User: My target is a sunflower protein annotated as containing a putative gypsy-type transposase domain, and the sequence may cover just one domain.

Target: MPDAYRATYPQDRDTSADSPAGMATLFSDFFGICNLRLPLTIFMVDLLEFYRIHISQLSPLGMVRVCHFKYCFRSQDIVLLVENFRRFYQMHTQLSFSSFRPREGAPKIMSSPPKGLTTWKSKFFYVKEAAVGCKQFSEM

Starting minibinder, 70 residues: EDFSELSGMSKEELREFFRKEIDKYGASSFYEASKVFVEFFNEIKDNSDSIDEFFIKLEAIAEVIDEKFN

A model of the two together, with the target as the first chain:
Amino acid sequence: MPDAYRATYPQDRDTSADSPAGMATLFSDFFGICNLRLPLTIFMVDLLEFYRIHISQLSPLGMVRVCHFKYCFRSQDIVLLVENFRRFYQMHTQLSFSSFRPREGAPKIMSSPPKGLTTWKSKFFYVKEAAVGCKQFSEM
Amino acid sequence: EDFSELSGMSKEELREFFRKEIDKYGASSFYEASKVFVEFFNEIKDNSDSIDEFFIKLEAIAEVIDEKFN
């Protein structure tokens, strides 16, 4: 396993915004609920770049819709493009976190989104930005 | 416990292993949950032969953390 995957835990008073220099904040629900894999795929990099957000600004509810969309399109051998994601979802931002809402009139991709995502902000850790695999975050 | 012996376990067997290990910590706060998650993250990083194996284990850890610290 790459050394860049070594995680560090937050200090007692840290919030998710308090990552050390060169580190990215990830939420543990990204892995248990969203099944996120690292390094990020080109689709995920393009999506974050298009919306001009860092991965740490995406809530697990937003992340699960992206990861599920990716799974659905790949399972049917449909090309995975941000332009297609935008046909189904619009971004919604509240209190420094972004998520995605289904667009009116679009077919539903995810019929049963996760419930009970109320404590995810408190369950975070840090990894090196190299483990995430997207240098484009630093250009913001 | 020996994190090197997880190879070949099903997802449910992995969850049961991590439930037992997490109970040993006695963690009761979200801060302590993050510390436990990171410690197990790094243990499976050091004891996984492939990236796929690592993420399967990580998913199991994250699911157990969520059920105990929701």

What is the site like?

Advisor: It combines the target's N-terminal stretch, Met1 to Asp12, a helix and loop from Ser28 to Leu38, and a segment around Lys123 and Phe125. Aromatic and charged side chains face the binder's second and third helices. All structures and binding effects here are computed, and it would take experiments to confirm them.

User: What does Lys35→Tyr/Phe54→Thr/Glu59→Ile do to the binder?

Advisor: Predicted affinity decreases sharply, and the mutant has no reliable placement. Originally, Lys35 touches target Tyr9, Phe54 meets target Met1 and Tyr5, and Glu59 bonds with target Asn35 and Arg37. Isoleucine cannot supply that hydrogen bond or salt bridge, which may contribute. The starting design remains the baseline.

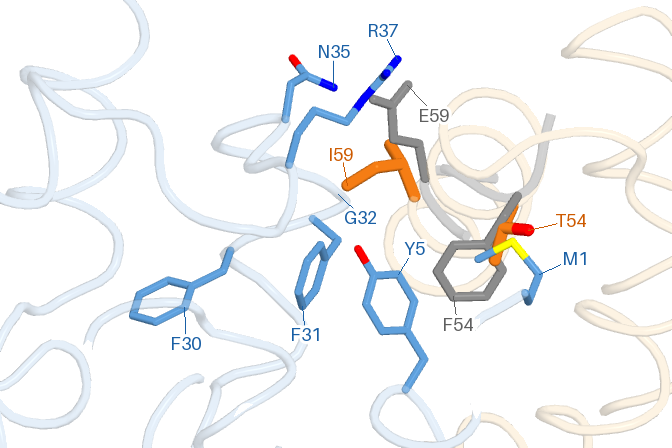
Glu59→Ile and Phe54→Thr are overlaid on the baseline pose near target Tyr5, Asn35 and Arg37, with old side chains gray, new ones orange and target residues blue. Each close-up shows one of several predicted models, with close polar atoms joined by dashes; the text goes by what most predictions agree on, which may be fewer bonds.

User: And Asn42→Lys/Ile51→Phe?

Advisor: This is a far poorer predicted binder. In the baseline, Asn42 hydrogen-bonds to the backbone of target Ala7, and Ile51 rests against target Met1. Larger side chains may fit badly, but the new pose is too uncertain to tell.

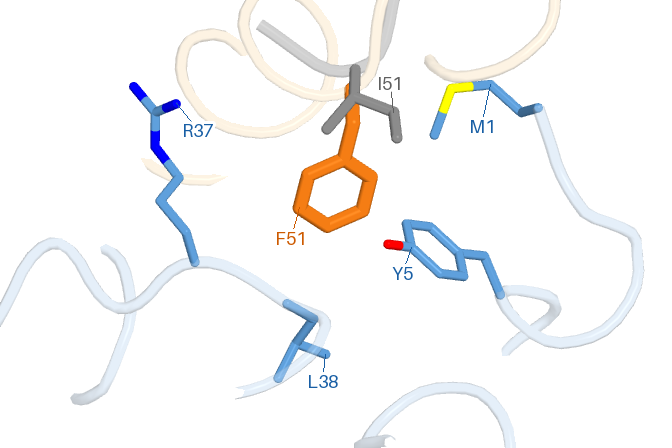
Ile51→Phe is overlaid on the baseline pose near target Met1 and Tyr5.

User: What about Phe30→Leu/Phe69→Leu?

Advisor: The pair is predicted to diminish binding greatly. Phe30, in the second helix, covers target Thr119, Ser122 and Lys123, whereas leucine reaches only Ser122. In the binder's tail, Leu69 settles against target Lys123, which phenylalanine only grazes, but that apparently cannot compensate for removing two rings.

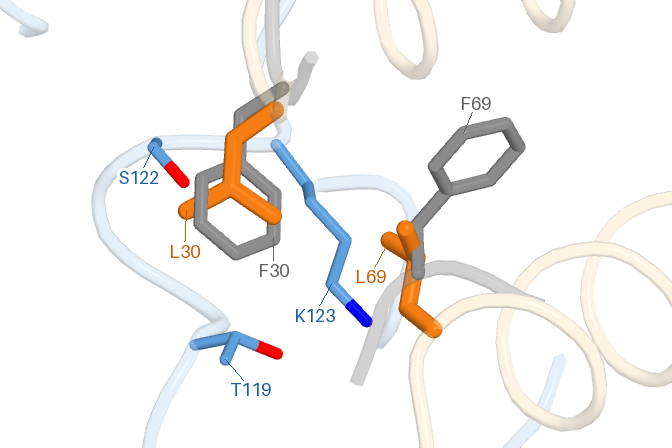
Phe30→Leu/Phe69→Leu is shown beside target Thr119, Ser122 and Lys123.

User: How does Tyr31→Gln/Val38→Leu/Asn42→Ser fare?

Advisor: It is far inferior by the score, with no dependable pose. All three original residues line the target's N-terminal stretch: Tyr31 at its Gln11 and Asp12, Val38 along Ala7 to Tyr9, and Asn42 at Ala7. Reshaping them together may spoil that fit.

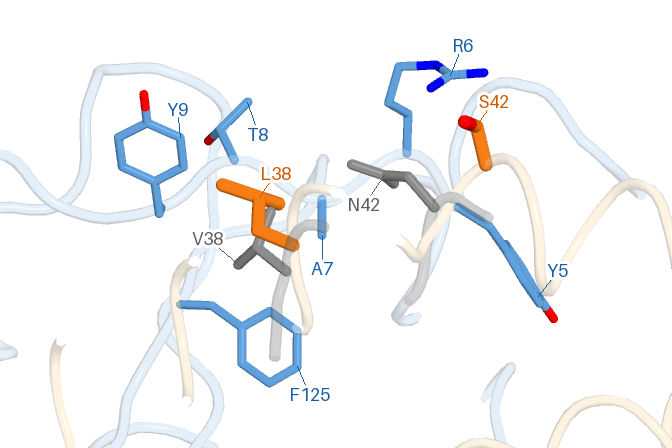
Val38→Leu and Asn42→Ser are superimposed on the baseline pose near target Ala7, Tyr9 and Phe125.

User: What happens with Phe55→Ile/Leu58→Phe?

Advisor: Predicted affinity decreases steeply, and the binder's position becomes uncertain. Both third-helix residues normally touch target Phe31, and Phe55 also reaches target Tyr5, Arg37 and Leu38. A ring placed one helical turn along seems to be no substitute.

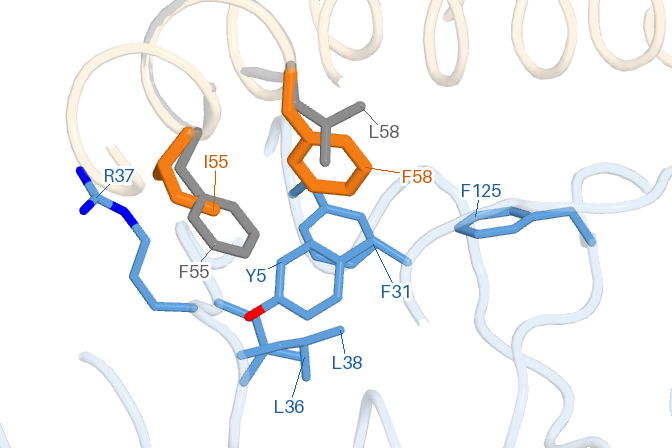
Phe55→Ile/Leu58→Phe is overlaid on the baseline pose near target Tyr5, Phe31 and Leu38.

User: And Ser34→Ile/Phe55→Trp?

Advisor: Predicted affinity increases, and this becomes the baseline. Ile34 gives up serine's hydrogen bond to the backbone of target Phe124, but keeps target Pro10 and adds Lys123. Trp55 lies against target Phe31, Arg37 and Leu38, without the earlier Tyr5 contact in this model. Binder Asp52 also loses its salt bridge to target Arg37. The added nonpolar surface plausibly outweighs these losses, though neither mutation can be credited alone.

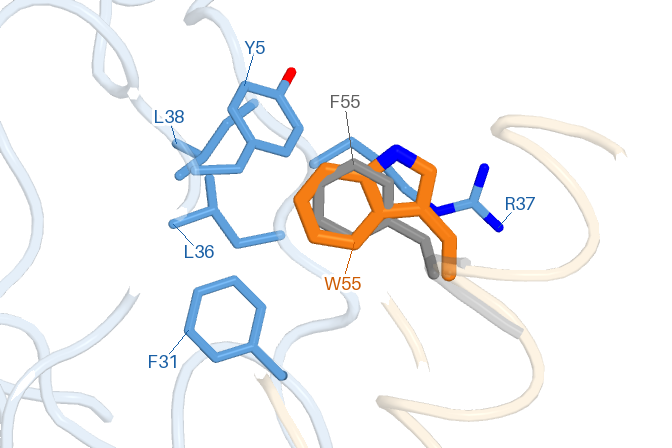
Phe55→Trp is shown among target Tyr5, Phe31, Arg37 and Leu38.

User: What does Tyr31→Ala/Phe41→Tyr/Ile51→Pro do?

Advisor: It is predicted to boost binding, so all three mutations join the baseline. Tyr41 keeps the ring's contacts with target Ala7 and Phe125, while touching target Tyr5 and hydrogen-bonding to its backbone. That bond is a plausible, though unisolated, source of the gain. Ala31 lets go of target Gln11 and Asp12. Pro51 still touches target Met1, though no longer Tyr5, and sits near the start of the third helix, where proline is often tolerated. Binder Trp55 now reaches target Met1 too, and binder Lys45 no longer holds its charge near target Arg6.

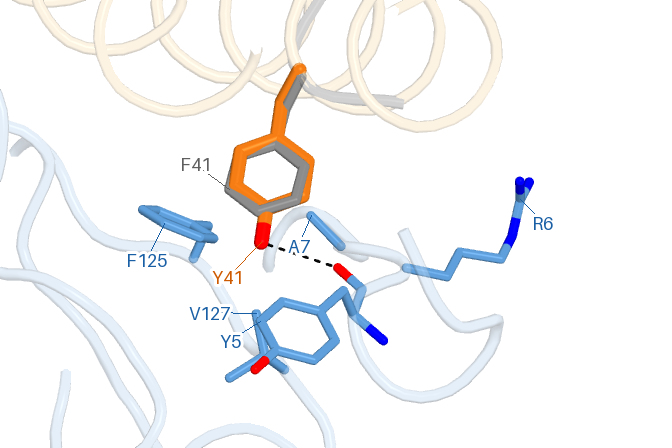
Phe41→Tyr is shown beside target Tyr5, Ala7 and Phe125.

User: How about Tyr41→Arg/Glu59→Val/Asp66→Tyr?

Advisor: The mutant is a much poorer predicted binder and cannot be placed with confidence. It removes the Tyr41 ring and both acids that pair with target Arg37 and Lys123. Any relief of repulsion between binder Asp66 and target Asp29 appears insufficient.

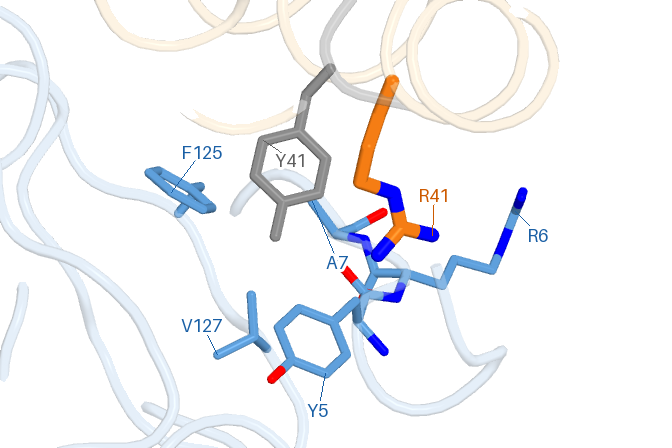
Tyr41→Arg is superimposed on the baseline pose near target Tyr5, Ala7 and Phe125.

User: What comes of Ile34→Phe/Phe37→Leu/Leu58→Met?

Advisor: A large decrease in predicted affinity, with no settled pose. In the baseline, Ile34 meets target Pro10 and Lys123, Phe37 meets target Ser28 and Phe125, and Leu58 meets target Phe31. All the replacements are hydrophobic, which suggests that shape matters as well.

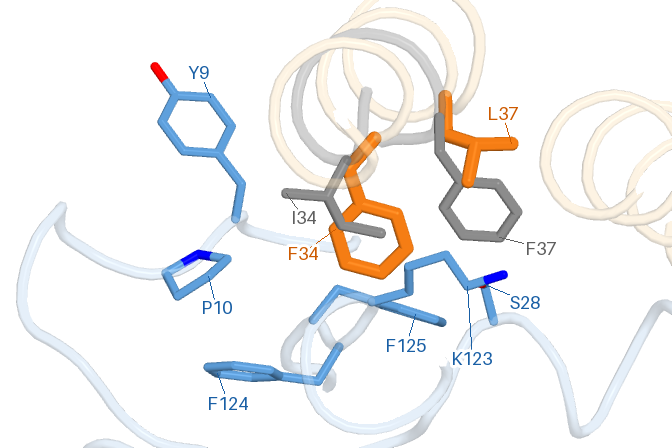
Ile34→Phe and Phe37→Leu are overlaid on the baseline pose near target Pro10, Ser28 and Phe125.

User: And Phe37→Tyr/Pro51→Val/Glu59→Gly?

Advisor: By the score it is greatly inferior, and its contacts are uncertain. Glycine cannot reproduce glutamate's bonds to target Asn35 and Arg37, and it tends to loosen helices. A new hydroxyl near target Phe125, or valine near target Met1, could also contribute.

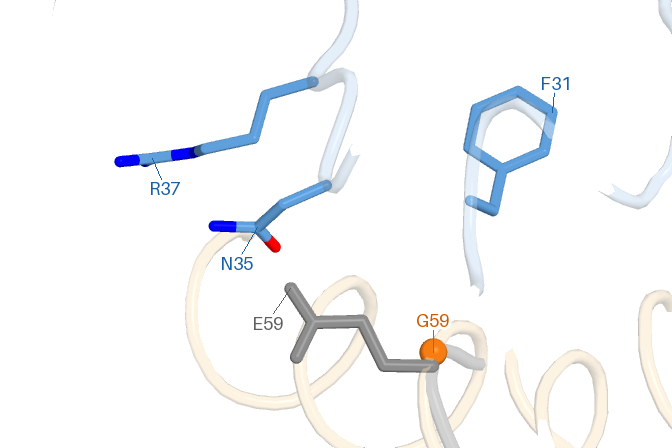
Glu59→Gly is shown with target Phe31, Asn35 and Arg37.

User: What is the effect of Leu58→Val/Ala62→Tyr?

Advisor: It is predicted to diminish binding markedly. Both original residues lean on target Phe31. Val58 hardly reaches it, and Tyr62 instead contacts target Ser28, Asp29, Gly32 and Ile33, hydrogen-bonding to Asp29. Contacts shift along the second helix too. The new interactions seem not to repay the loosened packing around target Phe31.

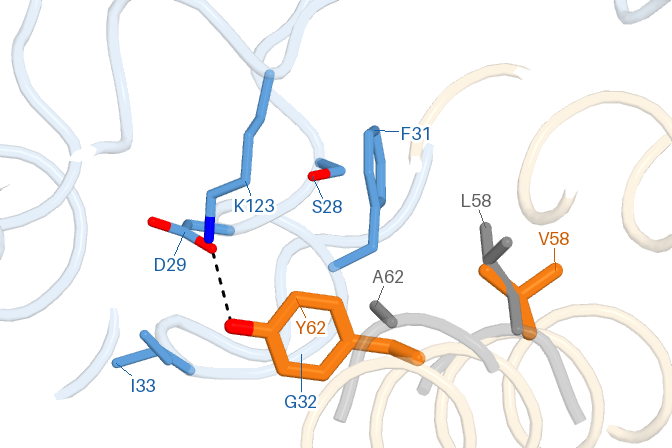
Leu58→Val/Ala62→Tyr is shown near target Asp29, Phe31 and Gly32.

User: How does Ile34→Leu/Tyr41→Phe/Trp55→Phe compare?

Advisor: Predicted affinity decreases greatly. Leu34 adds contacts with target Tyr9 and Phe124, but Phe41 loses the hydrogen bond to target Tyr5. Phe55 misses target Met1 and Tyr5, both of which tryptophan reaches in the current baseline. Binder Phe69 also loses a backbone hydrogen bond to target Thr119. This supports a role for Tyr41 and Trp55 without isolating either.

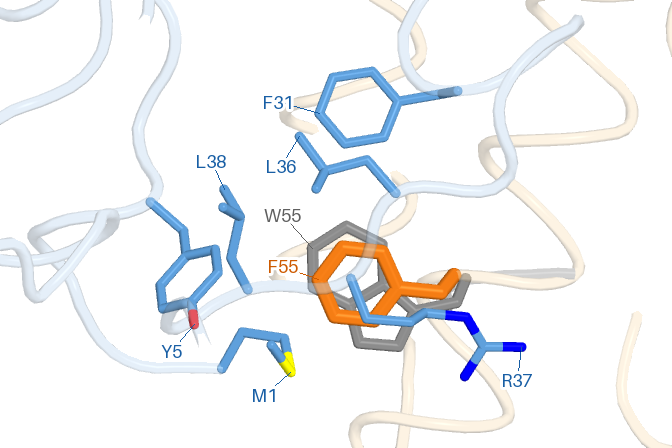
Trp55→Phe is shown among target Met1, Tyr5, Phe31 and Arg37.

User: And Lys35→Phe/Trp55→Leu?

Advisor: That gives a far poorer predicted binder, lacking a trustworthy pose. Leucine is probably too small to span target Met1, Tyr5, Phe31, Arg37 and Leu38 as tryptophan does, although replacing the lysine beside target Tyr9 may also matter.

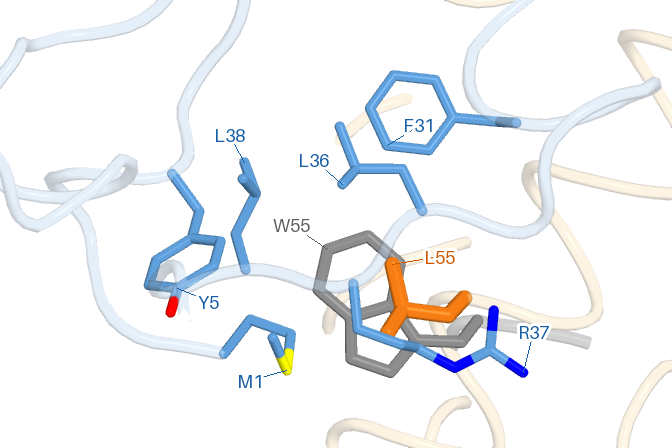
Trp55→Leu is overlaid on the baseline pose near target Tyr5, Phe31 and Leu38.

User: What about Tyr41→Arg/Asn42→Asp/Lys45→Leu?

Advisor: It is much inferior by the score, and no clear arrangement emerges. The original residues hydrogen-bond to the target backbone at Tyr5, Ala7 and Met1, respectively. Lys45 uses its own backbone for this, but also lies against target Tyr5 and Arg6. Changing all three may release the target's N-terminal stretch.

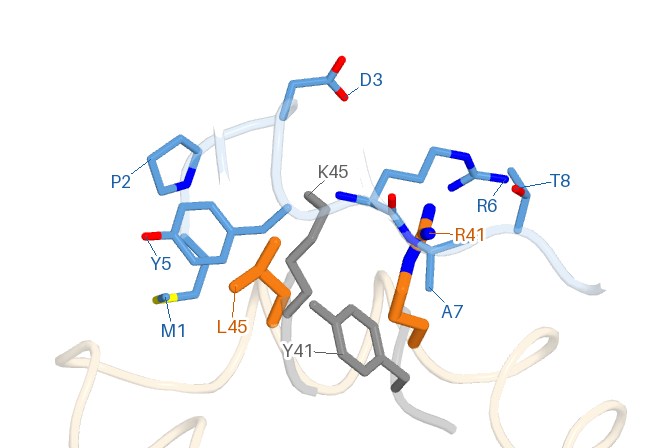
Tyr41→Arg and Lys45→Leu are superimposed on the baseline pose near target Met1, Tyr5 and Arg6.

User: What follows from Lys35→Asn/Phe37→Glu/Phe69→Asp?

Advisor: The set is predicted to diminish binding severely, leaving the pose unresolved. Glutamate would put a charge where a ring meets target Phe125, which is probably costly. The mutations beside target Tyr9 and Thr119 may share responsibility.

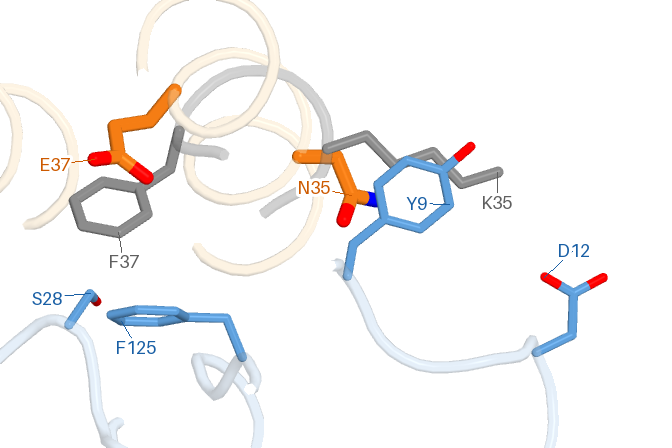
Lys35→Asn and Phe37→Glu are overlaid on the baseline pose near target Tyr9, Ser28 and Phe125.

User: And Lys11→Pro/Ile34→Met/Tyr41→Leu?

Advisor: Predicted affinity decreases, clearly but less drastically. Met34 adds contacts with target Phe124 and Phe125, while Leu41 keeps target Ala7 and Phe125 but loses Tyr5 and its hydrogen bond, a possible cause. Binder position 11 has no lasting target contact either way, so contacts cannot reveal what proline does in the first helix.

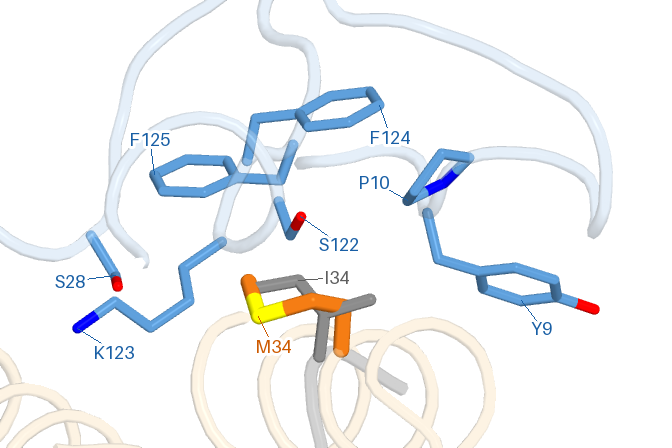
Ile34→Met is shown beside target Pro10, Lys123, Phe124 and Phe125.

User: How does Val38→Asn/Phe54→Pro/Phe69→Leu fare?

Advisor: It is a much poorer predicted binder, with no reliable placement. Asparagine brings a polar group to valine's niche among target Ala7, Thr8, Tyr9 and Phe125, and proline may distort the third helix near target Met1. Phe69 bonds to target Thr119 through backbone, so its part is harder to judge.

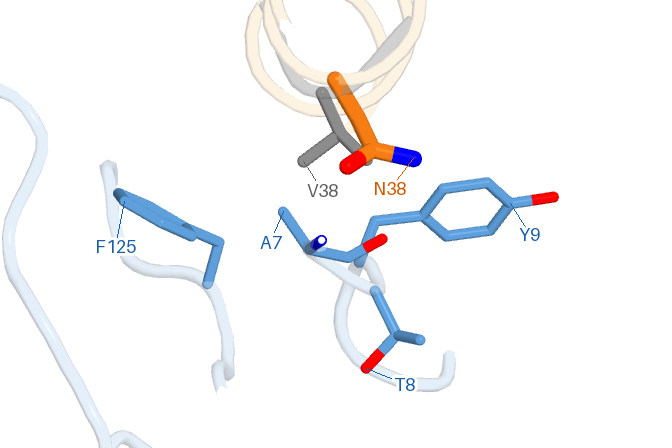
Val38→Asn is overlaid on the baseline pose near target Ala7, Thr8, Tyr9 and Phe125.

User: Which design is best overall?

Advisor: The one carrying Tyr31→Ala/Ser34→Ile/Phe41→Tyr/Ile51→Pro/Phe55→Trp. It is a far better predicted binder than the start, and its interface is modelled with confidence.

Final sequence: EDFSELSGMSKEELREFFRKEIDKYGASSFAEAIKVFVEFYNEIKDNSDSPDEFWIKLEAIAEVIDEKFN

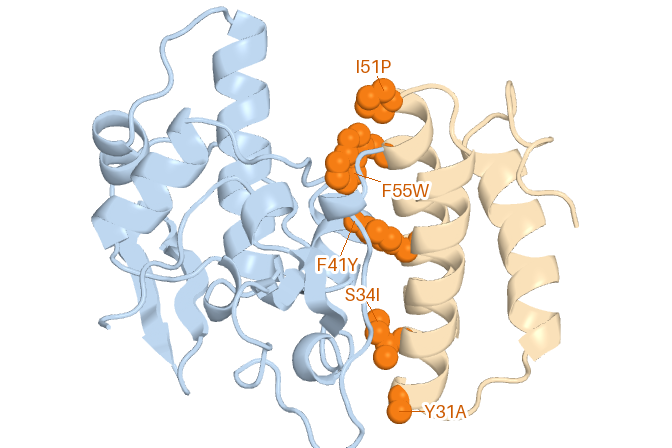
The final complex is shown with the target pale blue, the binder pale orange and side chains that differ from the start as orange spheres.

User: What does this target want from a binder?

Advisor: The predictions favor a closely fitted hydrophobic face edged with polar bonds, though every mutant combines changes, so individual preferences are inferred.

On the binder's second helix, they favor Phe30 against target Thr119 and Ser122, Ile34 against target Pro10 and Lys123, and Phe37, Val38 and Tyr41 around target Phe125. Tyr41, Asn42 and Lys45 hold the target's N-terminal backbone through hydrogen bonds.

On the third helix, they favor a broad aromatic, Trp55, with Leu58 and a small Ala62 around target Phe31. Pro51 and Phe54 meet target Met1, while the acids Glu59 and Asp66 pair with target Arg37 and Lys123.

The binder can do without a large side chain at 31. The predictions argue against shrinking its aromatics at 30, 37, 41, 54 and 55, putting charged or polar groups into the hydrophobic center, removing the acid at 59, or trading close packing on target Phe31 for extra contacts nearby.